# Side-chain swaps in a nanobody against an archaeal EAL domain-containing protein

The target is an EAL domain-containing protein from Archaea, possibly a single domain of it.

Target sequence: MSTYKVVFHLYEFKRSQIALSYIHNLFDDLGMDQVDFELVLNGSGVKLMKKESRFKSFLNNIAKRGVTFAVCANSLDDLGIEEEELLDFAEIVSAGVSELVKKQNQGWAYVKP

Starting nanobody, numbered sequentially rather than by an antibody scheme: QVQLVESGGGLVQSGDSLRLSCTASGRGIKFFAMGWYRQAPGKRRELVADIFVFGVIAYADSVKGRFTISRDNTKDTVYLQMNSLKPEDTAVYYCNALEMNSENEYWGKGTQVTVSS

Computed backbone of the complex, before any changes:
């Protein structure tokens, strides 16, 4: 059982490096076994999850360690990105904002880097 | 805004070592992810190594254990130490800088590495 539950929100792709550095620091400080961790991506942030993502090695590593990635379907449609273009561990949700509300109602801490 | 200049390429024999350097001017590299890419004739440009601002390093599978990326932010320089070179490492090697907190991306002009058997 984890001690912490946190949902990170990436809205802008350009903030990917900061978001990932915060995830790295949080994991390094608290330990992955102490945290239920989800990254919600909407807006241009969904570009982070494309198969050709420069960050795919880092993303794959933290996915294997239990980080979940929720990708907004509406944002994918807006940008013309097909599900087949995404990294295998990406989980498509109907709306990113709804996922954020659900997690916060479940008592997850909200972090927007 | 940022200019990247690669150096250290050349012609070497299989098994040799070579060290590439990439020096930035205009702005320092402290807040950039730095990377090396390569492009062989008839092939797509591929990532060789990345070093991020927070110190995380990633390598292409084909170079793991042979190549080492490092950075010196005080000299605004990123290095690629290439050991145990093989003919299939022959390519133009490009330095890349991706600015933190933006989509601004900068490329060097490249340096040729040729590995003969």
């Amino acid at each position: 059982m984890s001690t912490y539950k946190v949902v990170f929100h990436l809205y802008e792709f350009k903030r990917s490096q900061i978001a990932l550095s915060y995830i790295h620091n949080l994991f390094d400080d608290l330990g992955m076994d102490q945290v239920d961790f989800e990254l919600v991506l909407n807006g241009s942030g969904v570009k982070l999850m494309k198969k050709e993502s420069r960050f795919k090695s880092f993303l794959n590593n933290i996915a294997k360690r239990g980080v979940t990635f929720a990708v907004c379907a509406n944002s994918l449609d807006d940008l013309g990105i097909e599900e087949e273009e995404l990294l295998d561990f990406a989980e498509i949700v109907s709306a990113g904002v709804s996922e954020l509300v659900k997690k916060q109602n479940q008592g997850w801490a909200y972090v927007k880097p | 805004q940022v200019q990247l200049v690669e150096s250290g390429g050349g012609l070497v024999q299989s098994g040799d070592s070579l060290r590439l350097s990439c020096t930035a001017s205009g702005r320092g590299i402290k807040f950039f992810a730095m990377g090396w890419y390569r492009q062989a004739p008839g092939k797509r440009r591929e990532l060789v190594a990345d070093i991020f601002v927070f110190g995380v390093i990633a390598y292409a599978d084909s170079v793991k254990g042979r190549f080492t990326i490092s950075r010196d932010n005080t000299k605004d320089t990123v290095y690629l130490q290439m050991n145990s070179l093989k003919p299939e490492d022959t390519a133009v090697y490009y330095c890349n800088a991706l600015e933190m907190n933006s989509e601004n991306e900068y490329w060097g002009k490249g340096t040729q590495v040729t590995v003969s058997s």

All structures here are computed, and every verdict on binding comes from a prediction, not a measurement.

## 1. F32→Q

Swapping F32→Q in the nanobody's CDR1 makes a far poorer predicted binder than the starting design. F32 has no consistent contact with the target, yet with glutamine there the complex cannot be placed reliably. Lost contacts don't explain this. The ring may support the shape of the binding loops in a way a flexible, polar side chain cannot. The starting design remains the running best.

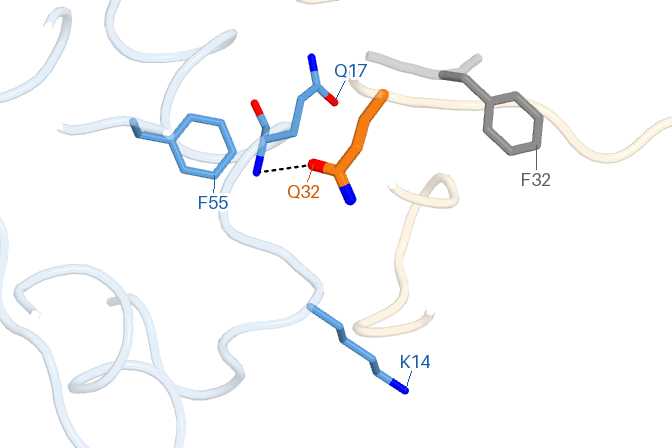
F32→Q with target K14, Q17 and F55, showing the old side chain in gray, the new one in orange and target residues in blue. Throughout, dashed lines are the polar contacts of just the one model drawn; the text counts only contacts that most of the models share.

## 2. F32→Q/F52→L

With F32→Q/F52→L, predicted affinity falls sharply. In the running best, F52 in CDR2 rests against the target's F55, whereas this variant has no dependable binding geometry. Since F32→Q does similar damage alone, we learn little about the leucine, except that it offers no rescue.

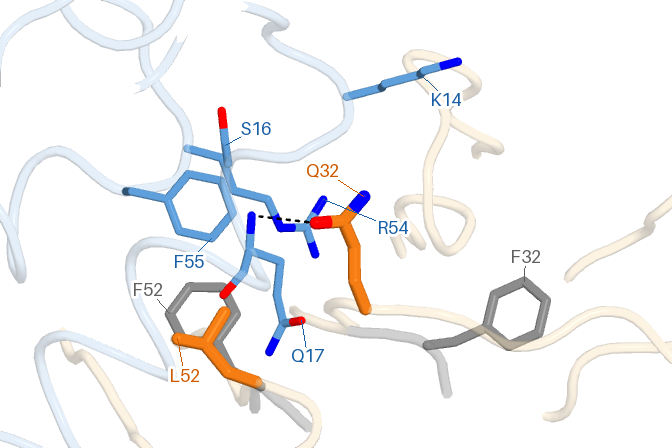
F32→Q/F52→L with target K14, S16, Q17, R54 and F55.

## 3. I57→K/N101→T

The pair I57→K/N101→T ranks much worse. Position 57 in CDR2 makes no lasting target contact as either residue. In CDR3, N101 hydrogen-bonds to the target's R15 and lies against its I18, but threonine loses both and only grazes target K14.

Some contacts appear elsewhere: the nanobody's M34 backbone bonds to target R54, and its F52 and F54 meet target L20 and I18, respectively. They evidently don't compensate. Losing the asparagine's amide is a plausible cause, though the two swaps aren't separated here.

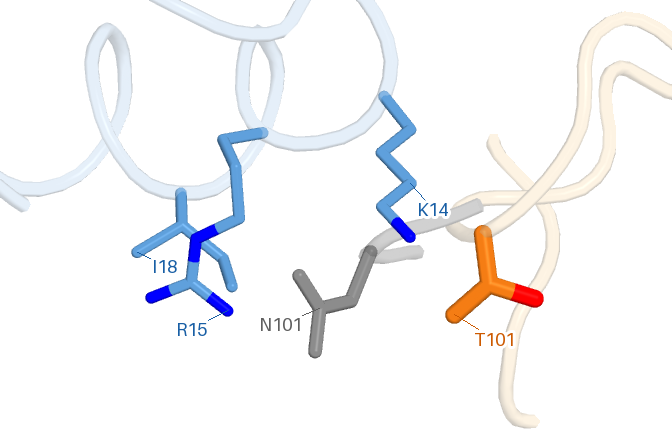
N101→T with target K14, R15 and I18.

## 4. L98→G/S102→T

Two CDR3 swaps, L98→G/S102→T, are predicted to diminish binding. L98 lies against the target's R54 and makes a backbone hydrogen bond to its Q17. Glycine keeps that bond, which needs no side chain, but gives up the R54 contact. Position 102 just brushes target K14 as either serine or threonine. The missing bulk at 98 is the likelier culprit, although neither swap is tested alone.

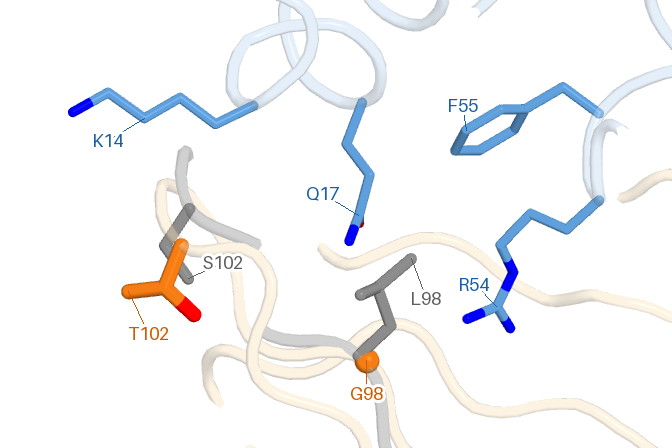
L98→G/S102→T with target K14, Q17, R54 and F55.

## 5. L98→H

On its own, L98→H underperforms in silico. Histidine preserves both the backbone bond to target Q17 and the contact with target R54, while the nanobody's D50 loses its close packing with that arginine. Filling the space is apparently not enough. Arginine has a nonpolar stem and target F55 is next door, so this spot may prefer a hydrophobic side chain to a polar ring.

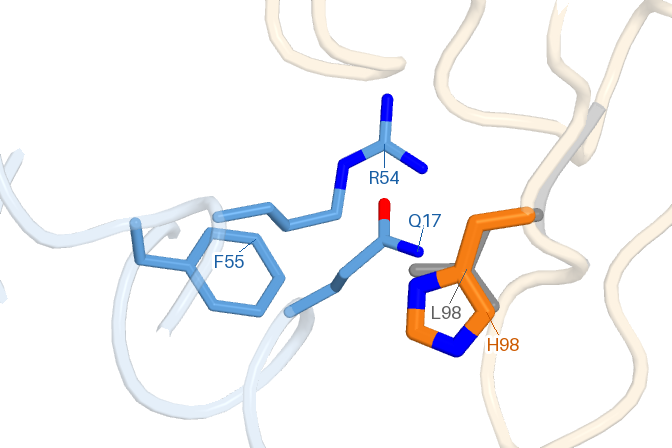
L98→H with target Q17, R54 and F55.

## 6. F52→L

F52→L alone leaves predicted affinity about the same. Leucine sits against the target's F55 just as phenylalanine does, which suggests that this contact needs a hydrophobic partner but not necessarily an aromatic one. With no gain, the swap is not carried forward at this point.

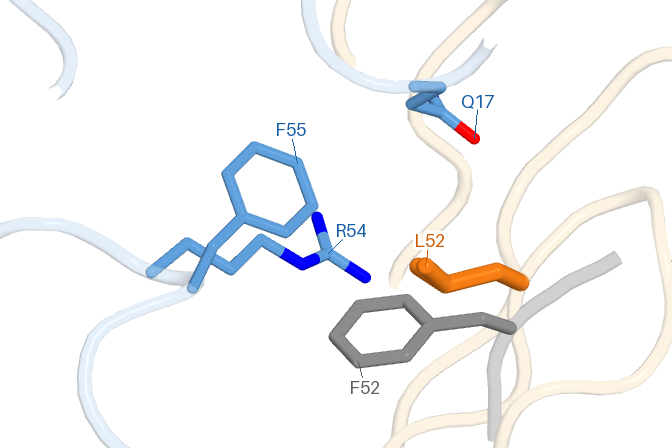
F52→L with target Q17, R54 and F55.

## 7. F52→N/L98→Q

The F52→N/L98→Q variant is a much poorer predicted binder. The original residues cover the target's F55 and R54, and with amides in both places the docking becomes uncertain. Amides are costly to bury unless they find hydrogen-bond partners, so stripping the hydrophobic cover from this patch is a reasonable explanation. How the cost divides between the swaps is unknown.

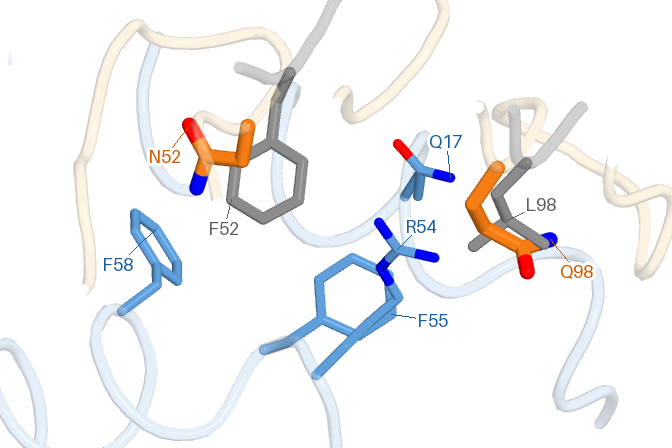
F52→N/L98→Q with target Q17, R54, F55 and F58.

## 8. S102→R/E103→K

Predicted affinity drops steeply with S102→R/E103→K in CDR3. S102 only skims target K14, but E103 forms a salt bridge with target K47 and leans on target F13. The variant yields no trustworthy arrangement of the two proteins. Together the swaps remove an acid and put two positive charges near target lysines, so repulsion is a likely contributor.

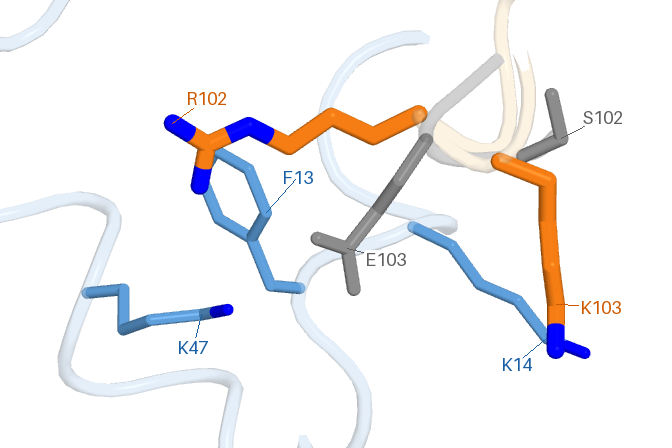
S102→R/E103→K overlaid on the earlier design's pose, with target F13, K14 and K47.

## 9. G35→S

G35→S, at the end of CDR1, ranks worse. Glycine makes only glancing contact with the target's R54, while serine gains a hydrogen bond to it. Meanwhile, the nanobody's D50 loses its packing against R54. That arginine already has salt bridges to the nanobody's D50 and E105 and a hydrogen bond to its N96, so another partner may simply crowd it. An extra hydrogen bond is not automatically a gain.

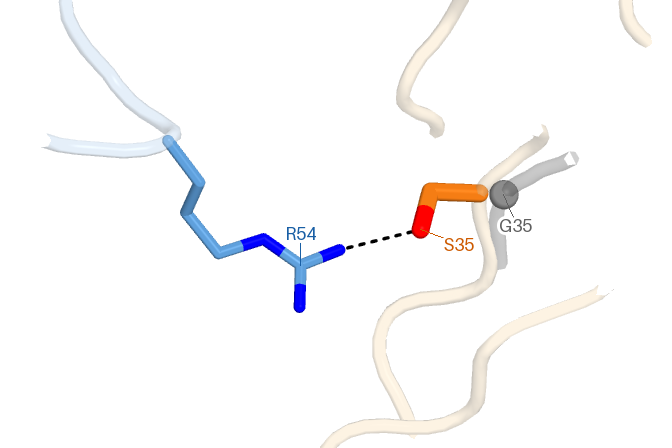
G35→S with target R54.

## 10. F52→S/N101→S

Introducing F52→S/N101→S is predicted to diminish binding greatly. The swaps remove the ring that meets target F55 and the amide of the residue that engages target R15 and I18, and no reliable complex emerges. Serine is probably too small and polar to cover F55, and may be too short to reach R15. Either loss could be responsible.

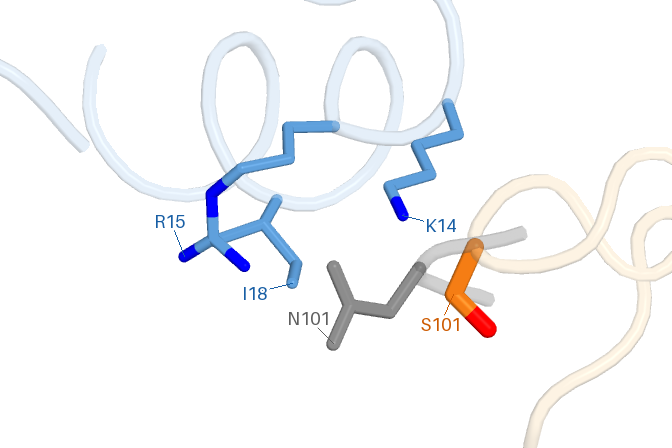
N101→S with target K14, R15 and I18.

## 11. E103→F

The single swap E103→F underperforms badly in silico. Glutamate touches target F13 and pairs with target K47, whereas the phenylalanine variant has no well-defined placement. A ring could in principle stack with F13, but it cannot make the salt bridge. The result suggests that the negative charge matters here, although the ring's bulk could also interfere.

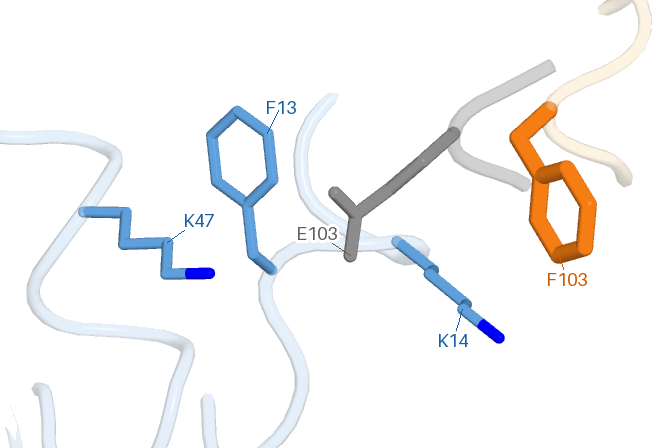
E103→F with target F13, K14 and K47.

## 12. G35→T/L98→D

G35→T/L98→D ranks far worse. Both original residues border the target's R54, and after the swaps the binding geometry is unresolved. An aspartate near an arginine sounds attractive, but R54 already has two acidic partners, and this one costs a hydrophobic contact. Threonine also adds bulk where even serine is unfavorable. Both swaps may contribute.

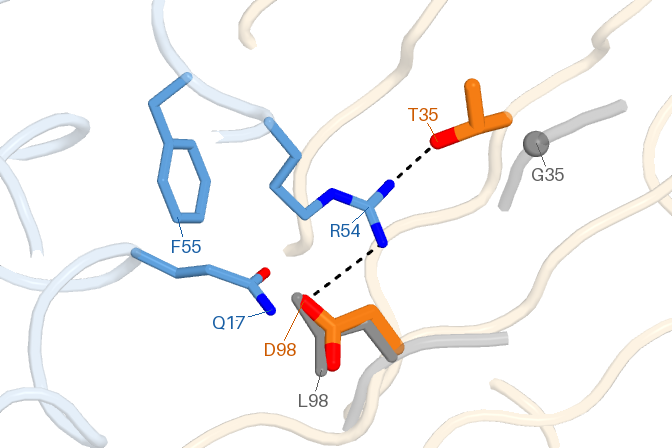
G35→T/L98→D with target Q17, R54 and F55.

## 13. F52→L/M100→E

With F52→L/M100→E, predicted affinity rises. L52 keeps the contact with target F55, and E100 in CDR3 lies against target I18 as methionine did. Elsewhere, the nanobody's A33 gains a backbone hydrogen bond to target R54, and its F54 reaches target F58.

Because F52→L is neutral alone, the gain probably comes from M100→E or from the combination. An acid may suit the neighborhood of target K14 and R15, though no new salt bridge appears. Both swaps are carried forward in the new running best.

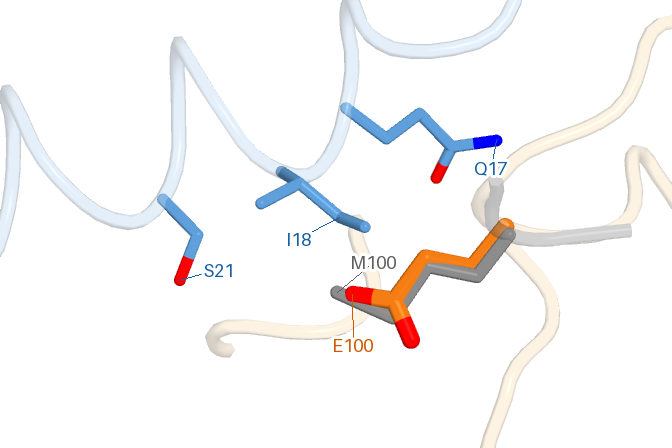
M100→E with target Q17, I18 and S21.

## 14. G35→R

Adding G35→R to the new running best gives a far poorer predicted binder. Glycine sits at the fringe of target R54, and with arginine in its place the complex is no longer modelled with confidence. A long, positive side chain could both crowd and repel R54. Along with the serine and threonine variants, this suggests that position 35 is best left without a side chain.

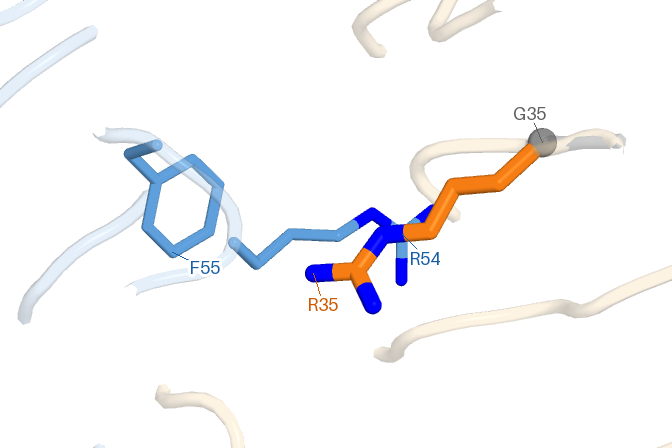
G35→R overlaid on the earlier design's pose, with target R54 and F55.

## 15. F32→Q

F32→Q, now on top of L52 and E100, again sends predicted affinity far down. F32 still lacks a persistent target contact, and the glutamine variant again has no reliable docking. Seeing this in two backgrounds strengthens the case for a structural role within the nanobody, although the target contacts cannot confirm it.

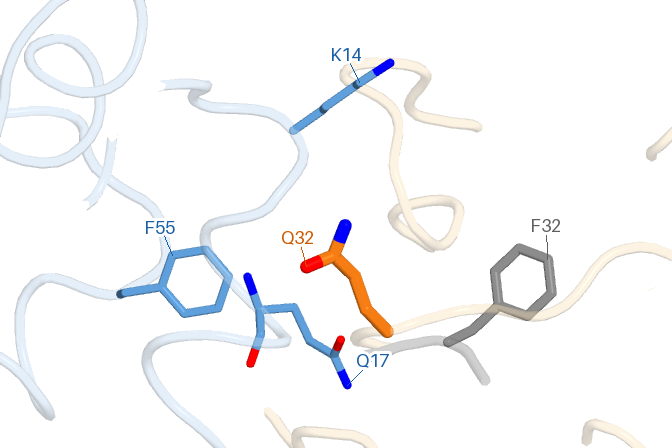
F32→Q with target K14, Q17 and F55.

## 16. A33→F/E103→P

The combination A33→F/E103→P ranks much worse. In the running best, A33 in CDR1 bonds to target R54 through its backbone, while E103 contacts target F13 and K14 and pairs with K47. The variant's position on the target is uncertain. Phenylalanine may be too large so close to R54, and proline both removes the charge and constrains CDR3. Since replacing E103 alone is already costly, this says little about position 33.

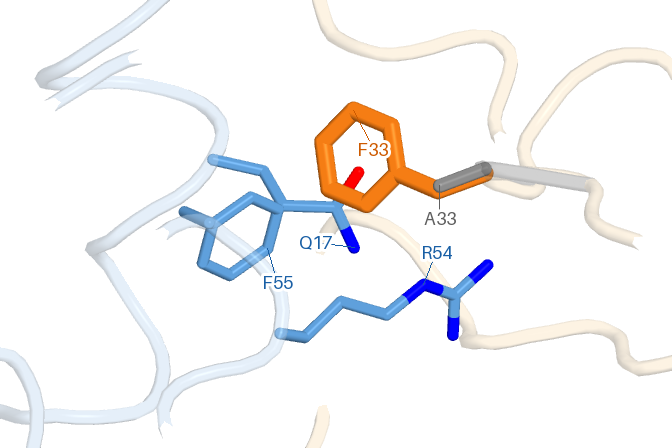
A33→F overlaid on the earlier design's pose, with target Q17, R54 and F55.

## 17. L98→F

L98→F outperforms the running best in silico. Leucine contacts target R54 and F55 and has the backbone bond to target Q17. Phenylalanine gives up that bond, keeps R54 and F55, and extends to target F13.

The nanobody also shifts on the target. Its A33 now meets target F55, its D50 meets F58 and its L52 meets Q17. In exchange, its D50 loses packing against target R54, and its F54 leaves target L20 and H24.

A large nonpolar ring seems well suited to a site lined by two phenylalanines and an arginine. That reading also fits the poorer results with glycine, histidine, glutamine and aspartate, which are all smaller or more polar. F98 joins the running best.

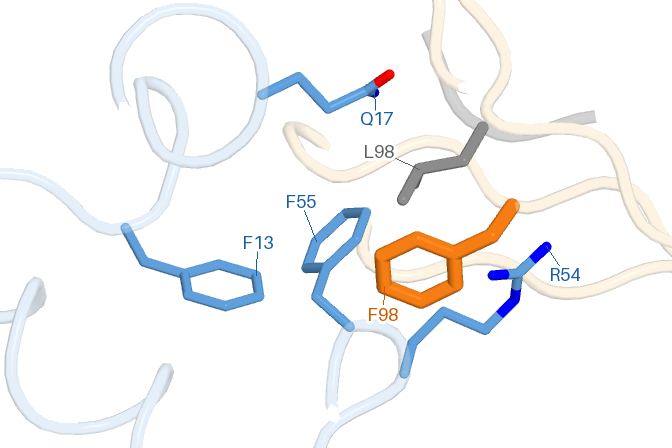
L98→F with target F13, Q17, R54 and F55.

## 18. F54→M/I57→K

Two CDR2 swaps, F54→M/I57→K, are predicted to boost binding. The nanobody's F54 lies along the target helix at Q17, I18 and S21, while methionine keeps S21 and trades the other two for Y22. Position 57 only grazes target F58 before and after. The nanobody's E100 also gains hydrogen bonds to the target's S16 backbone and to Q17.

Flexible methionine may fit the shifted pose better than a rigid ring, leaving E100 room to engage the helix, but neither swap is isolated. Both are kept. The presence of K57 here also hints that N101→T was the trouble in variant 3, albeit in a different background.

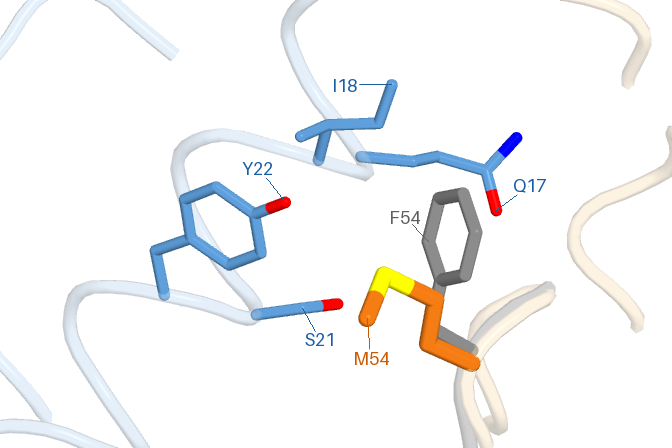
F54→M with target Q17, I18, S21 and Y22.

## The overall best and what this target wants

Variant 18 is the best design. It carries F52→L/F54→M/I57→K/L98→F/M100→E and is a far better predicted binder than the start, with a confidently modelled interface.

Final sequence: QVQLVESGGGLVQSGDSLRLSCTASGRGIKFFAMGWYRQAPGKRRELVADILVMGVKAYADSVKGRFTISRDNTKDTVYLQMNSLKPEDTAVYYCNAFEENSENEYWGKGTQVTVSS

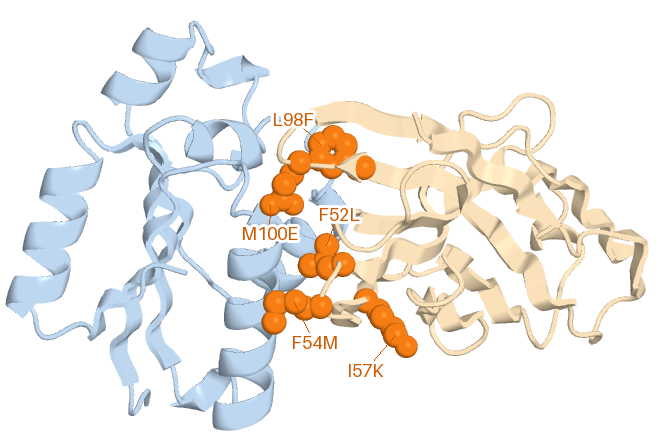
The whole final complex, with the target in pale blue, the nanobody in pale orange and side chains that differ from the start as orange spheres.

The predictions favor hydrophobic cover for the target's F13, F55 and F58. Phenylalanine does best among the residues tried at nanobody position 98, while position 52 accepts leucine or phenylalanine. The nanobody's A33, V56 and A58 add smaller nonpolar contacts, and its M54 lies against target S21 and Y22.

Around that patch, they favor acidic and polar partners. The nanobody's D50, N96 and E105 hold target R54 throughout the designs at start and finish, though none is tested by a swap. Its E103 pairs with target K47, and its E100 hydrogen-bonds to target S16 and Q17.

The changes to avoid, going by the predictions, are small or polar residues at nanobody positions 52 and 98, any loss of the acid at 103, and added bulk at G35. Variants that replace N101 also fare poorly, though always alongside another swap. F32 is worth keeping even without a steady target contact of its own.